The target is protein TonB from Alteromonadales: MKGHKIFFTTILSATVLGSCASTQSQIIAENNGVIQYQSRCANHSATKEENLANSSHDMLLSTKAPKYPIKAARKRIEGYTKLEYDISPEGKPININVIEAYPSDVFNAAAIESFSGWRYKPQASSCQSIQLDFKLE

The starting design is an 84-residue minibinder: SLYSMAKARSKAKVLLQLLNYQLRDKVSDEERESMNSSVLSAYEENPDLSEDEIVDVLVKAIPSVSEDEIREQVRWFLKEFEND

The two are predicted to dock like this:
Amino acid sequence: MKGHKIFFTTILSATVLGSCASTQSQIIAENNGVIQYQSRCANHSATKEENLANSSHDMLLSTKAPKYPIKAARKRIEGYTKLEYDISPEGKPININVIEAYPSDVFNAAAIESFSGWRYKPQASSCQSIQLDFKLE
Amino acid sequence: SLYSMAKARSKAKVLLQLLNYQLRDKVSDEERESMNSSVLSAYEENPDLSEDEIVDVLVKAIPSVSEDEIREQVRWFLKEFEND
């Protein structure tokens, strides 16, 4: 039985469910520094047509740019974090988890902290995604 | 000292990288250039700039950005840079 060790131990105990907007997803792939995490919404049919057709970007009221991690800036490391989330009835991003990151674990905390402060129109929605890019000039 | 000046130059460059990223949608190209030159010049004159001194330079260089936002960025930078 060669089940993936990824469901094994690290996710259930270490990822820690739901504390400070932490990631809940287990890693499902890693290739050239790009980390793929289990999507919470992979099999959610409501995400397919309705959410794609109703871009959550049109519902944004305010944003805040993430703070670039200083260690990454010193080394001129660039990358991104892709987040999956729901919108609460109050317009707040909730149930935020990382679904893709590059490089591994460099920008995720900054992305989550910034995005947690974003605000949408007060209309509940589920299974949205967004990519936050970290680029230096 | 020469050691102190080398550290100041590196610090100024990292600070400017962060500010150019954070403020990219809030400053004009002219303000960006003024910010870049003013910060570099300030660190060349005094390797040990305080938070208030850096904020004073930036308030003059990028008037489109509020002092509160500038101070938040500078304060966070100084805290993180010293802990690196």

The site on TonB combines nonpolar and aromatic side chains (P66, Y68, I70, F134) with positive ones (K67, K71, R74) and the acidic D133 and E137. The starting binder meets it mainly through helices 1 and 4. All structures and binding changes described here are computed predictions, unconfirmed by measurement.

Trial 1 makes the substitution W76E in binder helix 4, where the tryptophan rests against target K67 and I70. What does W76E do to the strength of the complex?

Result: It is predicted to weaken it, so the starting design stays. The variant cannot be placed reliably on the target, and no contacts are available to explain the loss.

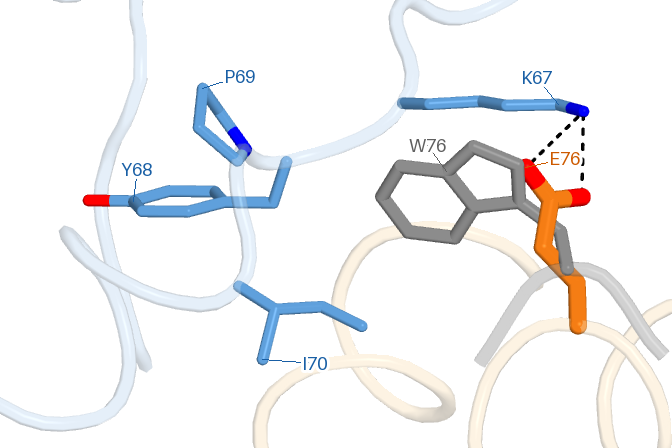
W76E with the old side chain in gray, the new in orange, and target K67, Y68, P69 and I70 in blue. The close-ups each come from a single predicted structure, whose polar contacts are dashed; some don't hold up in repeat predictions, and the text doesn't count them.

Trial 2 is Y21F in binder helix 1. The tyrosine lies against target P66, Y68 and F134 and hydrogen bonds to the backbone of D133. Does Y21F improve binding?

Result: Yes, the predicted improvement is large, and this becomes the best design so far. Phenylalanine keeps the packing without the hydrogen bond. In this design, the hydroxyl may cost more to remove from water than its bond repays.

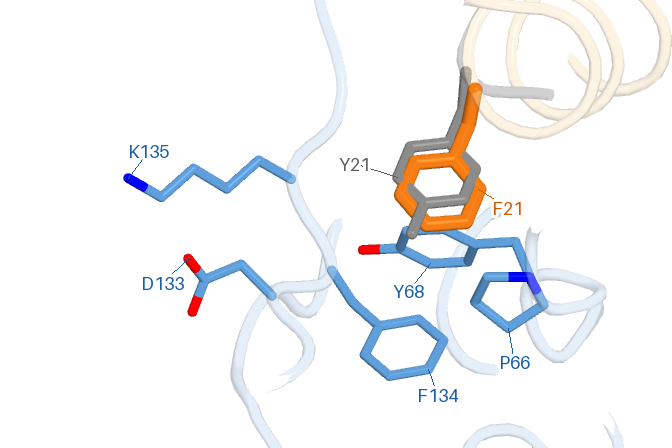
Y21F among target P66, Y68, D133 and F134.

Trial 3, D84H, changes the binder's last residue, which touches target I70, K71 and R74 and forms a salt bridge with R74. Is this variant predicted to bind more strongly?

Result: No, it appears comparable, and D84 stays. Histidine touches only target K71, suggesting that the salt bridge at the chain's end adds little.

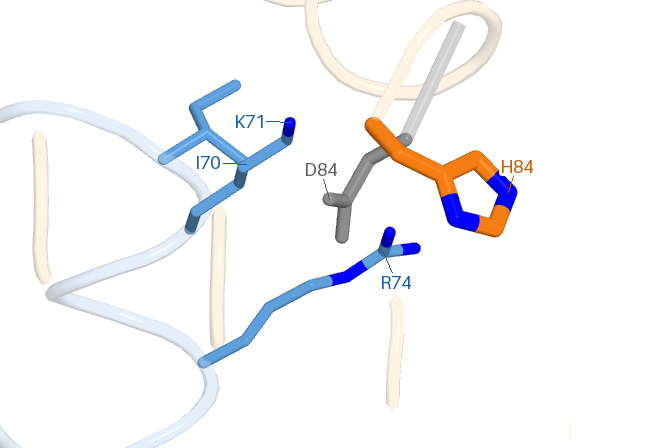
D84H beside target I70, K71 and R74.

Trial 4, F21H, replaces the binder ring that sits against target P66, Y68 and F134. Would F21H make the binder better?

Result: Probably not; it looks far worse in the prediction and is dropped. No reliable bound arrangement emerges. Histidine is smaller and more polar, which likely suits this hydrophobic patch poorly.

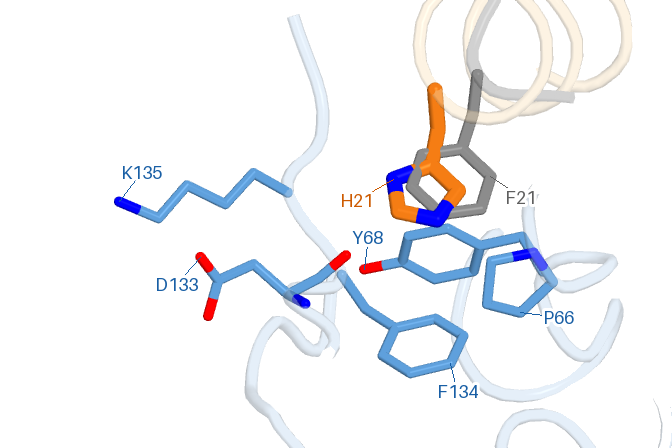
F21H among target P66, Y68 and F134.

Trial 5 is Q22W in binder helix 1. The glutamine touches target K67 and hydrogen bonds to the backbone of Y68. How does predicted affinity change?

Result: Predicted affinity falls, so Q22 stays. Tryptophan only grazes target A65, and binder D84 loses contact with target I70. The bulky ring apparently cannot replace glutamine's fit and hydrogen bond.

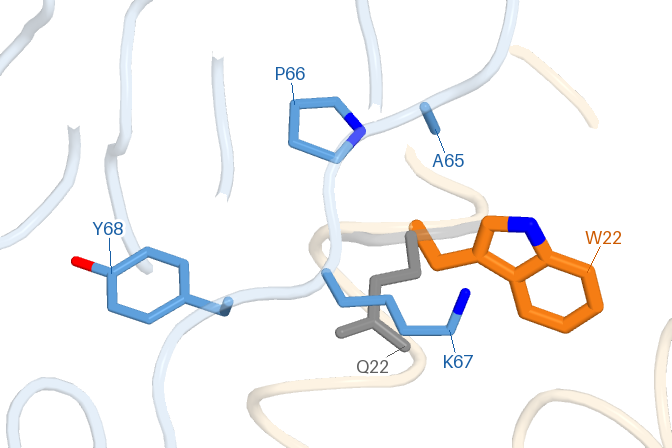
Q22W near target A65, P66, K67 and Y68.

Trial 6, L18M, changes a leucine in binder helix 1 that contacts target Y68 and I70. Is this variant worth pursuing?

Result: Not for binding, which is predicted to be unchanged, so L18 stays. Methionine touches target I70 but not Y68. Binder V14 gains contact with I70 while binder D84 loses it, and these shifts may cancel out.

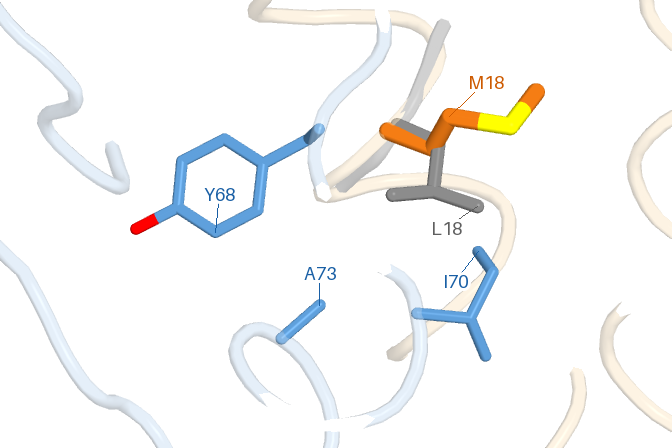
L18M beside target Y68, I70 and A73.

Trial 7, W76L, puts leucine where the binder's tryptophan meets target K67 and I70. What does W76L do to the strength of the complex?

Result: It is predicted to weaken it greatly, and W76 stays. The model finds no dependable placement for this variant. Being hydrophobic seems insufficient here, perhaps because leucine lacks the ring's broad surface.

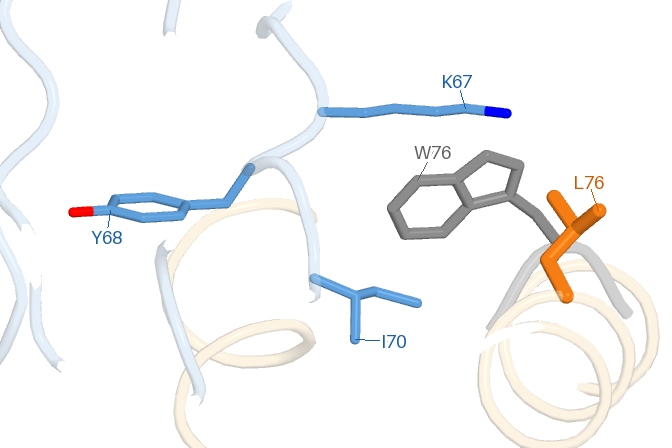
W76L beside target K67, Y68 and I70.

Trial 8, E72K, reverses a charge in binder helix 4, where the glutamate makes only faint contact with target K67. Does E72K improve binding?

Result: No, it is a large predicted regression, and E72 stays. The lysine has no lasting contact with the target. Charges act at a distance, so attraction to target K67 has probably turned into repulsion.

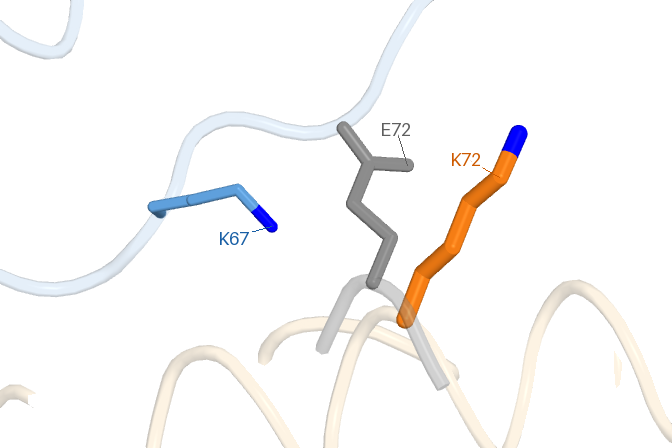
E72K near target K67.

Trial 9, W76D, replaces the binder ring lying against target K67 and I70 with a short acidic side chain. Is this variant predicted to bind more strongly?

Result: No, it appears comparable, and W76 stays. Aspartate forms a salt bridge with target K67, while binder D84 stops packing against target I70 and R74. The new charge pair may offset the lost packing, though the contacts do not explain why glutamate fares worse in the starting design.

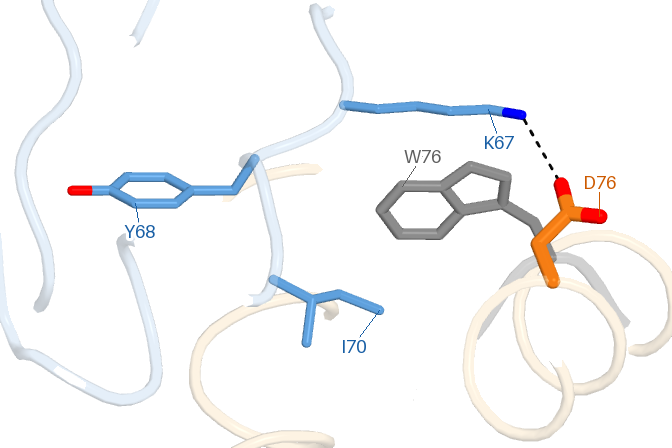
W76D beside target K67, Y68 and I70.

Trial 10 is N20R in binder helix 1, where the asparagine has no consistent contact with the target. Would N20R make the binder better?

Result: Probably, yes. Predicted binding improves, and N20R joins Y21F in the best design so far. Arginine lies against target E137 and forms a salt bridge with it, so its reach and charge plausibly account for the gain.

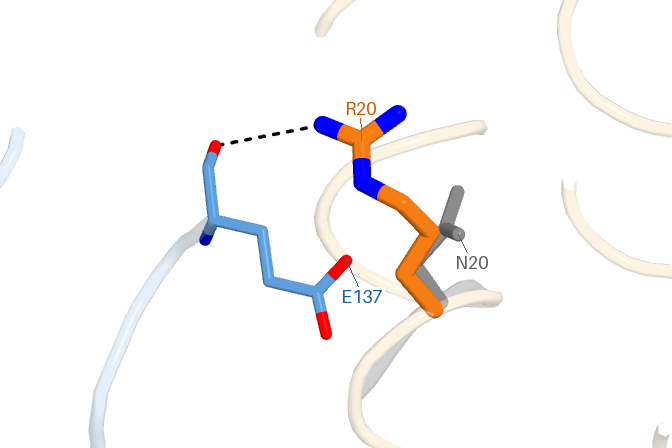
N20R near target E137.

Trial 11, E80R, changes a glutamate in binder helix 4 that leans on target I70. What happens to predicted affinity?

Result: Predicted affinity holds steady, and E80 stays. Arginine only brushes target I70, which suggests that neither this contact nor the charge here matters much.

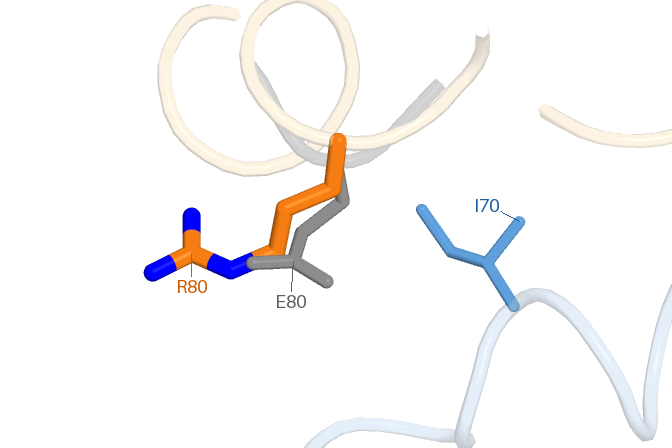
E80R near target I70.

Trial 12, L18V, shortens the binder side chain that meets target Y68 and I70. Is this variant worth pursuing?

Result: Yes, it is predicted to bind better, making L18V/N20R/Y21F the best design so far. Valine keeps both contacts, and binder V14 now reaches target I70. The smaller residue may let the helix settle more snugly without giving up target Y68, as methionine does.

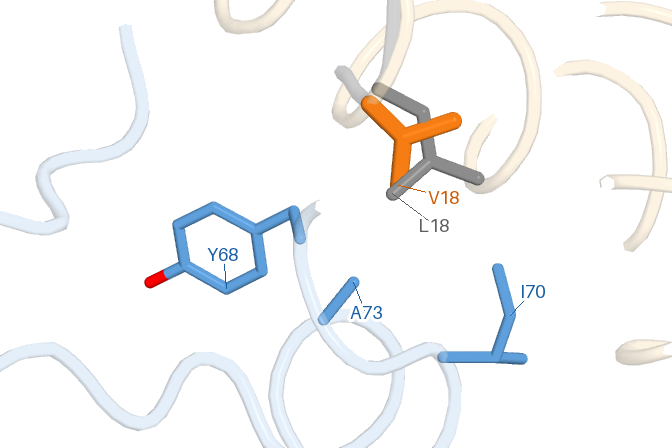
L18V beside target Y68, I70 and A73.

Trial 13, K13L, replaces a lysine in binder helix 1 that has no lasting target contact. What does K13L do to the strength of the complex?

Result: Nothing notable is predicted, and K13 stays. Leucine finds no steady partner either, so this position probably lies outside the working interface.

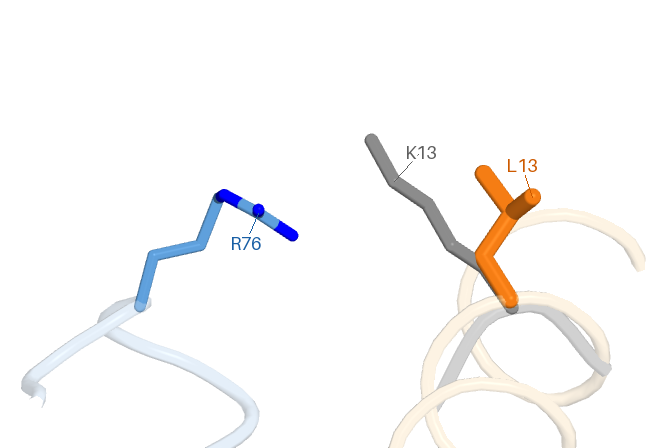
K13L shown with target R76.

Trial 14 is W76K. The binder's tryptophan now contacts target K67, Y68 and I70. Does W76K improve binding?

Result: No, predicted binding is far worse, and W76 stays. The lysine sits against the equally positive target K67. Binder E72 loses its salt bridge to K67, and binder V14 and V18 lose contact with target I70 and Y68, respectively. Repulsion and the missing ring likely unsettle both helices.

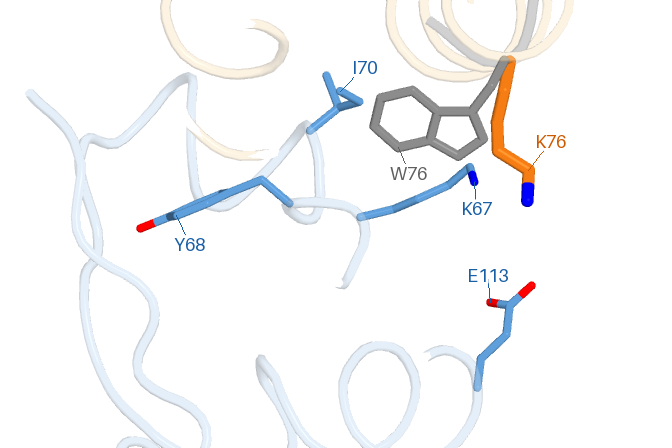
W76K shown with target K67, Y68, I70 and E113.

Trial 15, F21Y, restores the hydroxyl on the binder ring facing target P66, Y68 and F134. Is this variant predicted to bind more strongly?

Result: No, it appears comparable, and F21 stays. Tyrosine keeps those contacts, touches target D133 and hydrogen bonds to its backbone again. Phenylalanine's large advantage in trial 2 thus seems to depend on the surrounding sequence, in a way the contacts do not explain.

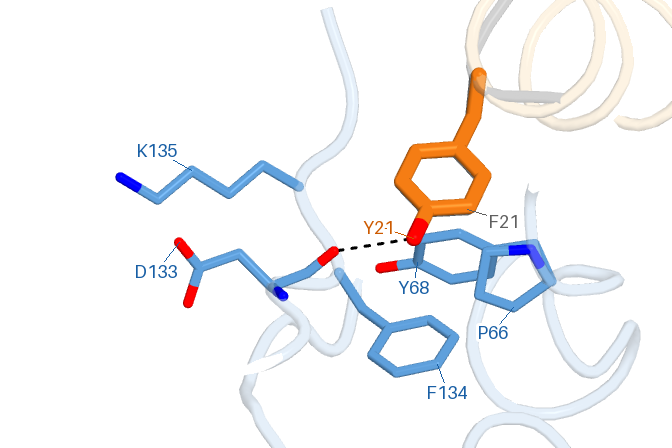
F21Y among target P66, Y68, D133 and F134.

Trial 16, R20N, returns asparagine to the position where the binder's arginine pairs with target E137. Would R20N make the binder better?

Result: Probably not; predicted binding looks unchanged, and R20 stays. Asparagine makes no steady target contact. The salt bridge may matter less once binder V18 is present.

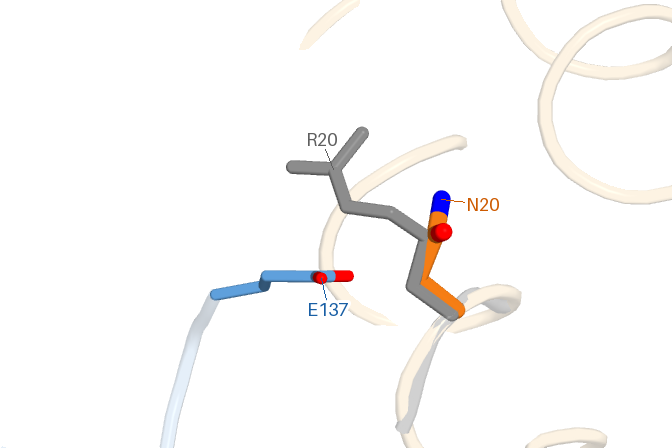
R20N near target E137.

The best design overall carries L18V/N20R/Y21F. It has a confidently modelled interface and is predicted to bind far better than the start.

Its sequence is: SLYSMAKARSKAKVLLQVLRFQLRDKVSDEERESMNSSVLSAYEENPDLSEDEIVDVLVKAIPSVSEDEIREQVRWFLKEFEND

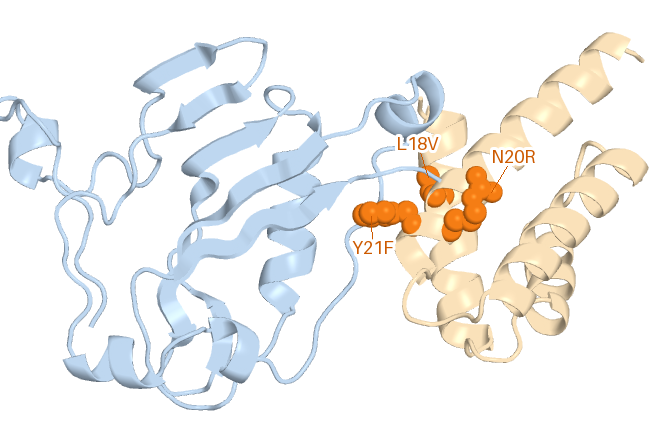
The final complex, with the target in pale blue, the binder in pale orange and the L18V/N20R/Y21F side chains as orange spheres.

What does this target want from a binder?

On binder helix 1, the predictions favor an aromatic ring at position 21 against target P66, Y68 and F134. Phenylalanine is the safest choice, with tyrosine comparable in the final design. They also favor a compact valine at 18 against target Y68 and I70, and glutamine at 22 to hydrogen bond with the Y68 backbone. Arginine at 20 can pair with target E137, though its benefit depends on context.

On binder helix 4, the predictions favor glutamate at 72 near target K67 and tryptophan at 76 across target K67, Y68 and I70. Aspartate is the only replacement tried at 76 that holds level. Binder positions 13, 80 and 84 tolerate the substitutions tried.

The predictions argue against histidine at binder position 21, tryptophan at 22, and leucine or glutamate at 76. They also strongly disfavor lysine at 72 or 76, where it brings positive charge toward target K67.